Scientist: The target is addiction module toxin RelE from unclassified Candidatus Melainabacteria.

Target sequence: MNWQIIDYKFKKEIDNLPVQCKKKYAVFKYISEHSGLKGIGGYPGFKLEQLKGNLKGVYSVRLNIAYRVLFIVNEEKKLIEIYEVSKHEYNQ

Starting minibinder: MTLRELAERLARRMSAHADDIFDLFASILLSEAAEDGMTEEDLRADYRYLSENGEDFAEALREAKRRR

Modelled complex:
């Protein structure tokens, strides 16, 4: 079962992640490609969350306490499209 | 036992698997244990998920590599 992850627009952001976040992102991709959203939601360490308000329909995972990946899911096409890769600091 | 010691133990178990993806899993468990607010319960849950599903991920990765 293969899902497609569309992340080419965020290559620079991903390449600039801390090394451990890059590793966690690699795991995110392996799980997503294998099992889609169900797989992502099964890994407690991602703290999967569906966003509300202006970002309704967008999902969030944590790479660590500071970094987030936001994405959109199309279950019918088995596509996950990265929406944002960003640092989420407590004092911002 | 400290959370770091637990993570090292779990990481060694993870890396005992032959497939290289388990070294990646070991690395993220060690990283998670160093984060503020991490608990033993959460770390063990992450370990359980990766260990229970890791072979399926490894098999899928090997299959994808063979389709060249």
């Amino acid at each position: 079962m293969n899902w497609q992850i569309i992340d080419y627009k965020f290559k620079k952001e991903i390449d600039n992640l801390p090394v451990q976040c890059k590793k966690k992102y690699a795991v995110f991709k392996y799980i997503s490609e294998h099992s889609g959203l169900k797989g992502i939601g099964g890994y407690p360490g991602f703290k999967l969350e569906q966003l509300k308000g202006n970002l309704k329909g967008v999902y969030s995972v944590r790479l660590n306490i500071a970094y987030r990946v936001l994405f959109i899911v199309n279950e019918e096409k088995k596509l996950i499209e990265i929406y944002e890769v960003s640092k989420h600091e407590y004092n911002q | 036992m400290t959370l770091r010691e637990l993570a090292e133990r779990l990481a060694r178990r993870m890396s005992a698997h032959a497939d290289d993806i388990f070294d990646l899993f070991a690395s993220i468990l060690l990283s998670e244990a160093a984060e503020d607010g991490m608990t033993e319960e959460d770390l063990r849950a992450d370990y359980r998920y990766l260990s229970e599903n890791g072979e399926d991920f490894a098999e899928a990765l090997r299959e994808a590599k063979r389709r060249r």

Colleague: All the structures and binding changes we discuss are computed predictions, not observations.

Scientist: What happens with the binder mutations I21A and D56A?

Colleague: Predicted binding is reduced. In binder helix 2, Ile21 rests against the target's Tyr30, while Asp56 in helix 3 grazes target His34. Neither short alanine keeps a steady contact, so the starting design remains the incumbent.

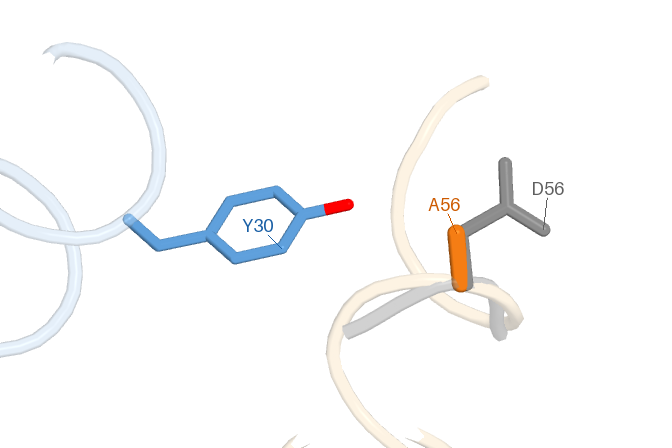
D56A is shown with target Tyr30, with the old side chain gray, the new orange and target residues blue. Throughout, dashed lines are the polar contacts of just the one model drawn; the text goes by what most predictions agree on, which may be fewer bonds.

Scientist: How about F25Y and I28Y in helix 2?

Colleague: They are expected to hurt badly. Both original residues touch target Val27, and position 28 also meets Lys23 and Lys24. The variant has no reliable placement, though tyrosines may be too bulky or polar here.

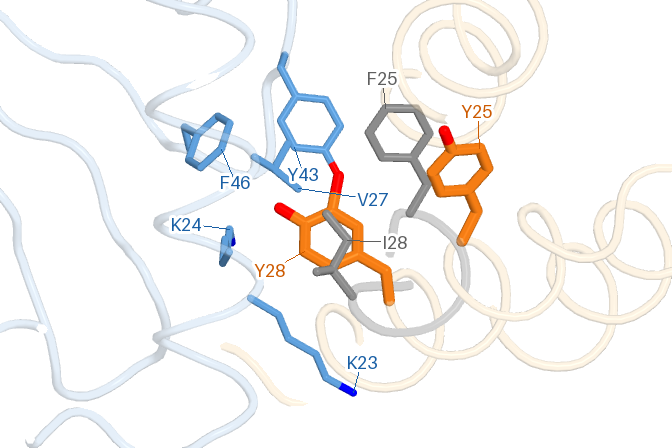
I28Y and F25Y appear with target Lys23, Lys24, Val27, Tyr43 and Phe46.

Scientist: And S31A in helix 2 with F57L in helix 3?

Colleague: Predicted binding is essentially unchanged, and the incumbent stays. Position 31 loses target Gln20, position 28 loses Val27, and position 57 trades Ile31 and His34 for Val27 and Tyr30. The new packing may offset the losses.

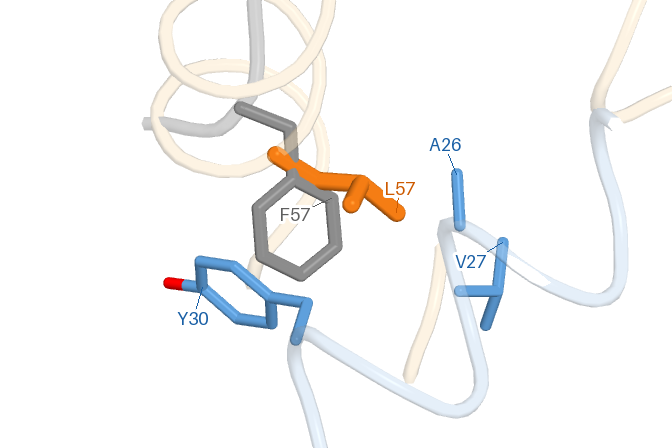
F57L is drawn with target Ala26, Val27 and Tyr30.

Scientist: What do S27T and E35A do?

Colleague: They sharply reduce predicted binding. Ser27 in helix 2 hydrogen-bonds to target Gln20 and Lys23, whereas threonine only leans on Lys23. In the binder's loop, alanine gives up Glu35's contact with target Asn64 and its bond to the Ile65 backbone. Either loss could matter.

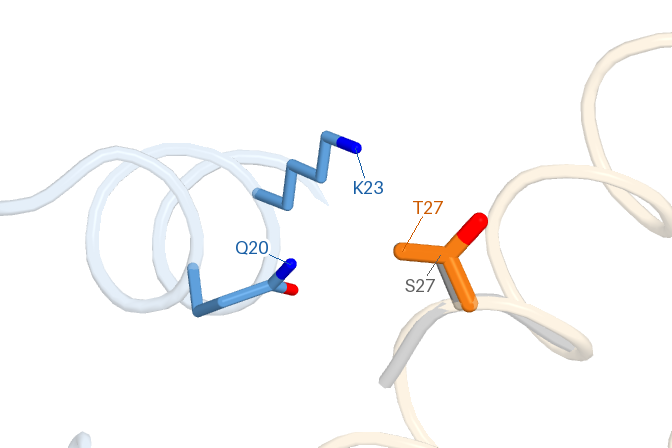
S27T appears with target Gln20 and Lys23.

Scientist: Next, I21F with D46M?

Colleague: Predicted binding is greatly reduced, and the model cannot settle on a pose. Methionine lacks the carboxylate that lets Asp46, in helix 3, bond to target Gly45's backbone, but phenylalanine might also fit poorly at target Tyr30.

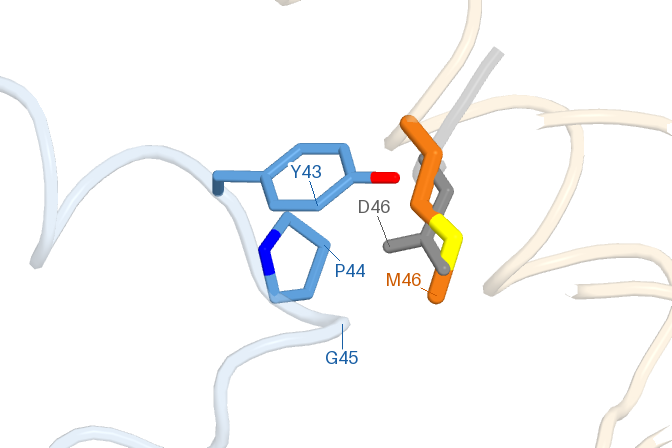
D46M is shown with target Tyr43, Pro44 and Gly45.

Scientist: What about Y49M and L50W in helix 3?

Colleague: This step is expected to hurt severely. Both original side chains lie against target Tyr43, and binder Tyr49 also reaches the target's Ile31, Gly42 and Gly39 backbone. Reshaping both may spoil the fit, though the new arrangement is uncertain.

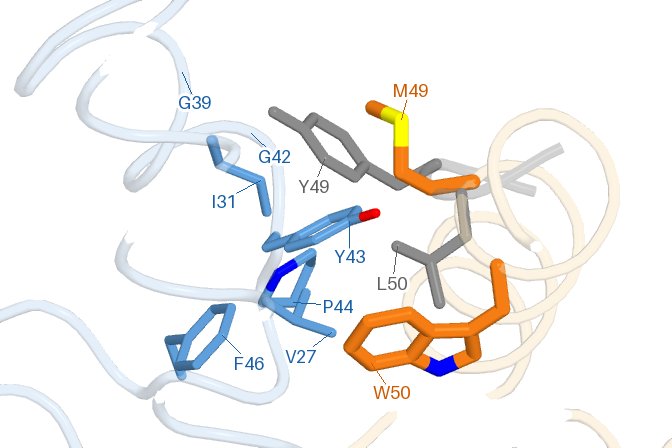
Y49M and L50W appear with target residues including Ile31, Gly39, Gly42 and Tyr43.

Scientist: And two methionines, I28M and E35M?

Colleague: They reduce predicted binding. The binder shifts: position 28 exchanges target Lys23 for Tyr43, and position 35 leaves Asn64 and Ile65 for Arg62. Contacts form elsewhere, but apparently do not repay the packing lost on target Val27 and Tyr30.

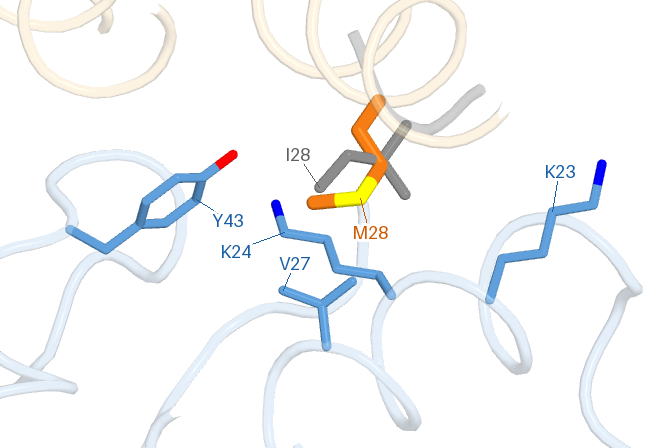
I28M is drawn with target Lys23, Lys24, Val27 and Tyr43.

Scientist: How do I21F and E32Q fare?

Colleague: Predicted binding is much reduced. Position 21 moves from target Tyr30 to Val27. In helix 2, glutamine hydrogen-bonds to target Lys24 and Tyr43 but, being neutral, loses Glu32's salt bridge to that lysine. Either change could be responsible.

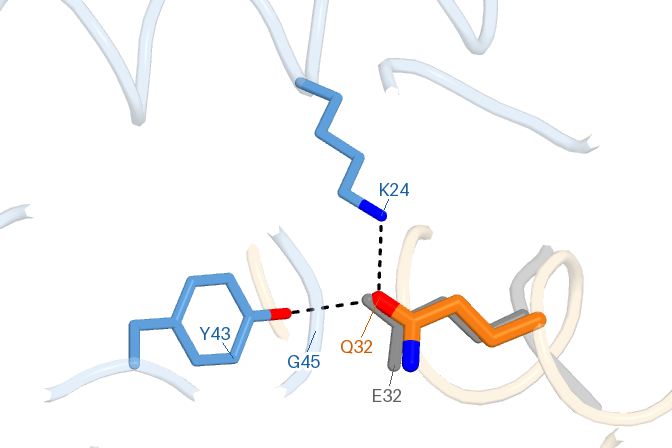
E32Q appears with target Lys24, Tyr43 and Gly45.

Scientist: What follows from I21V and A45V?

Colleague: A large reduction in predicted binding, with no dependable pose. Valine at 21 may fall short of target Tyr30, while at 45 in helix 3 it may crowd target Pro44, which alanine already touches.

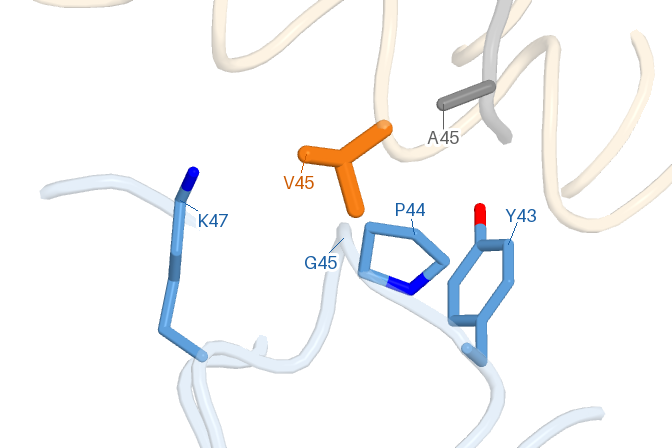
A45V is overlaid on the earlier pose with target Tyr43, Pro44, Gly45 and Lys47.

Scientist: And F25N with Y49F?

Colleague: These are expected to hurt greatly. Asparagine is a polar partner for target Val27, and phenylalanine lacks the hydroxyl for bonding to target Gly39's backbone. Without a trustworthy pose, both explanations are tentative.

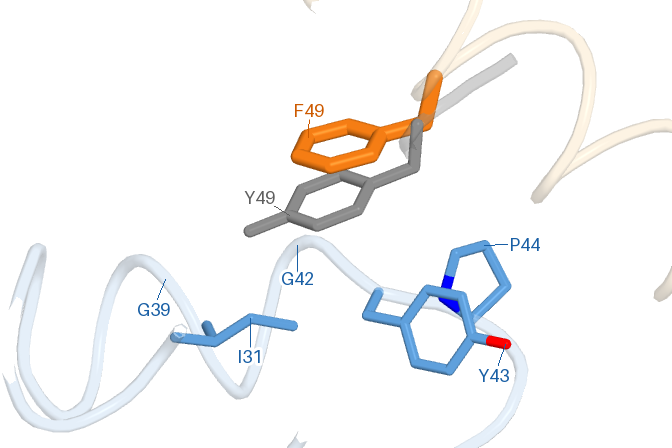
Y49F is overlaid on the earlier pose with target Ile31, Gly39, Gly42, Tyr43 and Pro44.

Scientist: What about D19S and S31A?

Colleague: Predicted binding is improved, and both mutations enter the incumbent. Loop position 19 has no steady target contact before or after, and alanine touches target Gln20 as serine does. The contacts do not explain the gain, though alanine may stabilize helix 2.

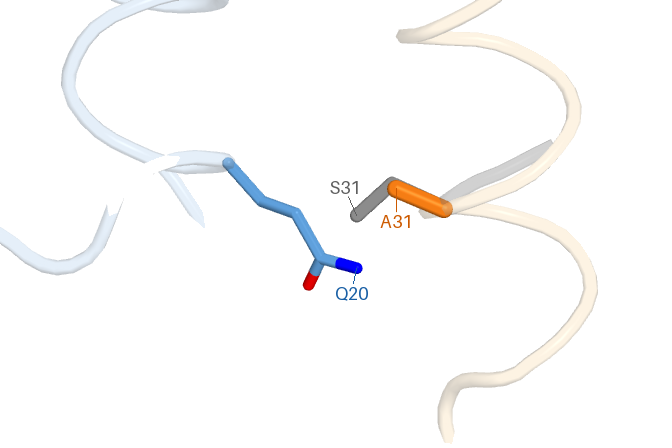
S31A is shown with target Gln20.

Scientist: Then I28V and E35D?

Colleague: They are expected to help, and both carry forward. Valine retains target Lys23, Lys24 and Val27, while aspartate keeps the loop's contacts and adds packing on target Ile65. Binder Glu32 and Asp42 also gain packing, although Leu61 loosens from target Tyr30. Shorter side chains may allow closer seating.

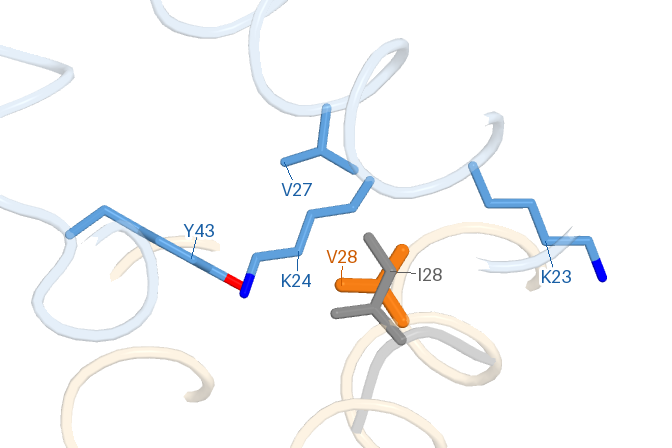
I28V appears with target Lys23, Lys24, Val27 and Tyr43.

Scientist: How about D42E and D46F in helix 3?

Colleague: Predicted binding is strongly reduced, leaving no credible placement. Binder Asp42 forms a salt bridge with target Lys47, which a longer acid might strain, and phenylalanine cannot replace the side-chain bond to target Gly45.

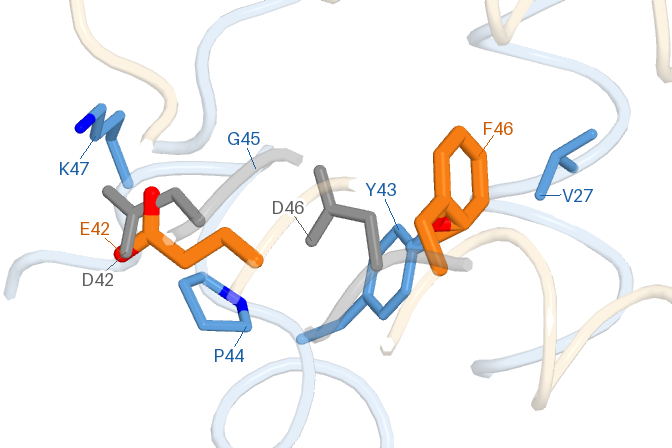
D46F and D42E are drawn with target Val27, Tyr43, Pro44, Gly45 and Lys47.

Scientist: And V28T with A31V?

Colleague: That pair is expected to hurt considerably. Threonine keeps target Lys24 but loses Lys23 and Val27, perhaps because its hydroxyl suits their hydrocarbon surfaces poorly. Valine at 31 still touches target Gln20, though its bulk could contribute.

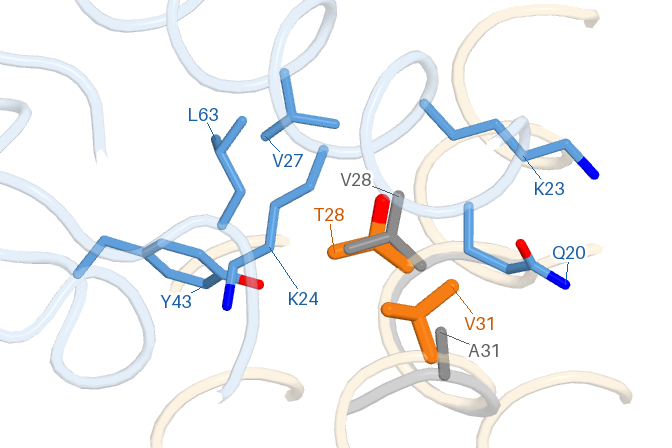
V28T and A31V appear with target residues including Gln20, Lys23, Lys24 and Val27.

Scientist: What do F25M and A45G do?

Colleague: They improve predicted binding and join the incumbent. Their own contacts, with target Val27 and Pro44 respectively, become marginal. However, the binder's loop residue Met38 now meets target Gly45, and binder Asp56 hydrogen-bonds to target His34. Less bulk may let these other contacts form.

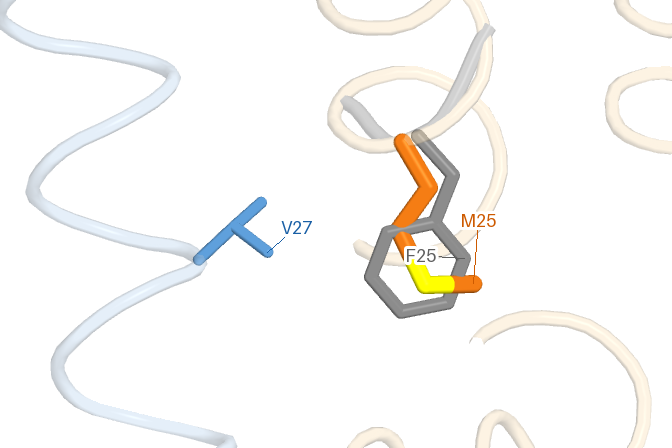
F25M is shown with target Val27.

Scientist: Next, D46N and L61Y in helix 3?

Colleague: Predicted binding is greatly reduced. Asparagine preserves the contacts with target Tyr43 and Gly45, and tyrosine adds packing on Tyr30. Other contacts appear too, so the size of the drop is hard to explain. Losing position 46's charge, or binder Asp56's bond to target His34, may matter.

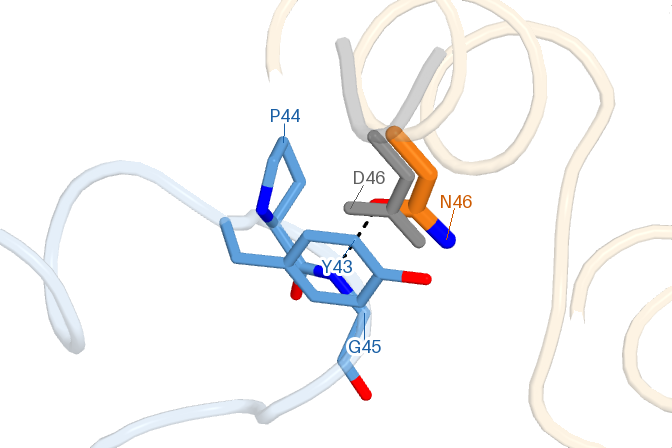
D46N appears with target Tyr43, Pro44 and Gly45.

Scientist: What about I21A with S27E?

Colleague: This step is expected to hurt badly. Glutamate gains a salt bridge to target Lys23, but alanine loses Tyr30, and binder Leu24 and Glu32 lose packing on target Val27 and Tyr43. The new charge pair apparently cannot compensate.

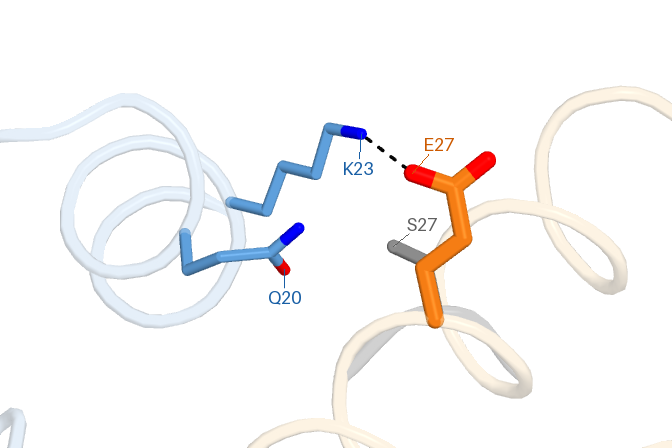
S27E is drawn with target Gln20 and Lys23.

Scientist: And D46N with F57L?

Colleague: They reduce predicted binding substantially. Leucine keeps target Ile31 and His34 but loses Tyr30, which binder Leu61 picks up. Asparagine again holds its contacts while binder Asp56's hydrogen bond disappears. That repetition casts suspicion on D46N without isolating it.

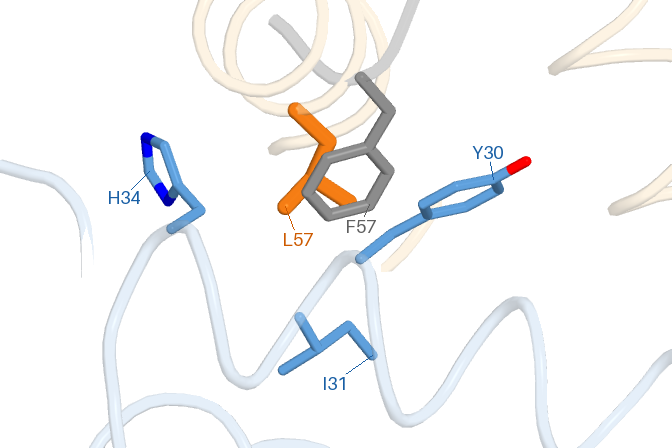
F57L appears with target Tyr30, Ile31 and His34.

Scientist: How do E32N and N53A fare?

Colleague: Predicted binding is severely reduced, with the pose unresolved. Asn53 in helix 3 only brushes target His34, whereas binder Glu32 engages target Lys24 and Tyr43. A shorter, neutral residue at 32 seems the likelier cause.

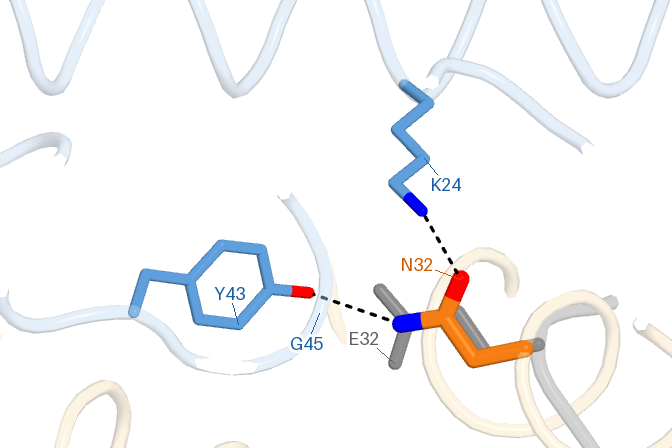
E32N is shown with target Lys24, Tyr43 and Gly45.

Scientist: Which design is best overall?

Colleague: The incumbent carrying D19S, F25M, I28V, S31A, E35D and A45G, whose predicted binding is greatly improved over the start.

Final sequence: MTLRELAERLARRMSAHASDIFDLMASVLLAEAADDGMTEEDLRGDYRYLSENGEDFAEALREAKRRR

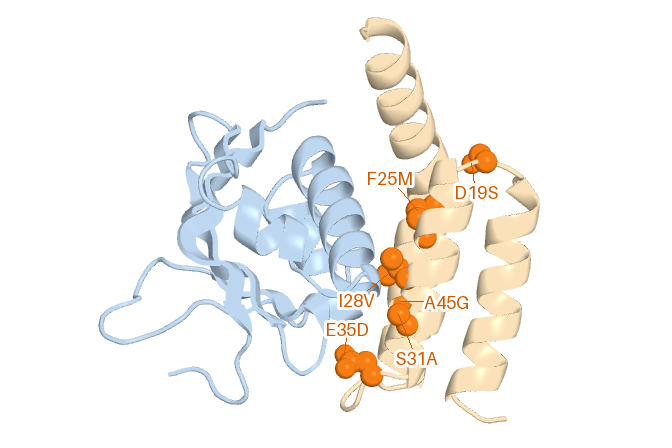
The final complex has the target pale blue, the binder pale orange and the changed side chains as orange spheres.

Scientist: What does this target want from a binder?

Colleague: The predictions favor nonpolar packing along the target helix from Gln20 to His34. The binder supplies aliphatic Ile21 and Leu24, compact Val28 and Ala31, and aromatic Phe57, while its Tyr49 and Leu50 cover target Tyr43.

They also favor well-placed binder acids: Glu32 and Asp42 for target Lys24 and Lys47, Asp35 and Asp46 for the target's Ile65 and Gly45 backbone, and Asp56 for target His34. Binder Ser27 adds a hydrogen bond to target Lys23.

Because mutations come in pairs, individual preferences are inferences. Still, the predictions favor modest trimming at binder positions 25, 28, 35 and 45. They disfavor replacing Ile21 or Tyr49, removing the charge at 32, 35 or 46, and making 28 bulky or polar.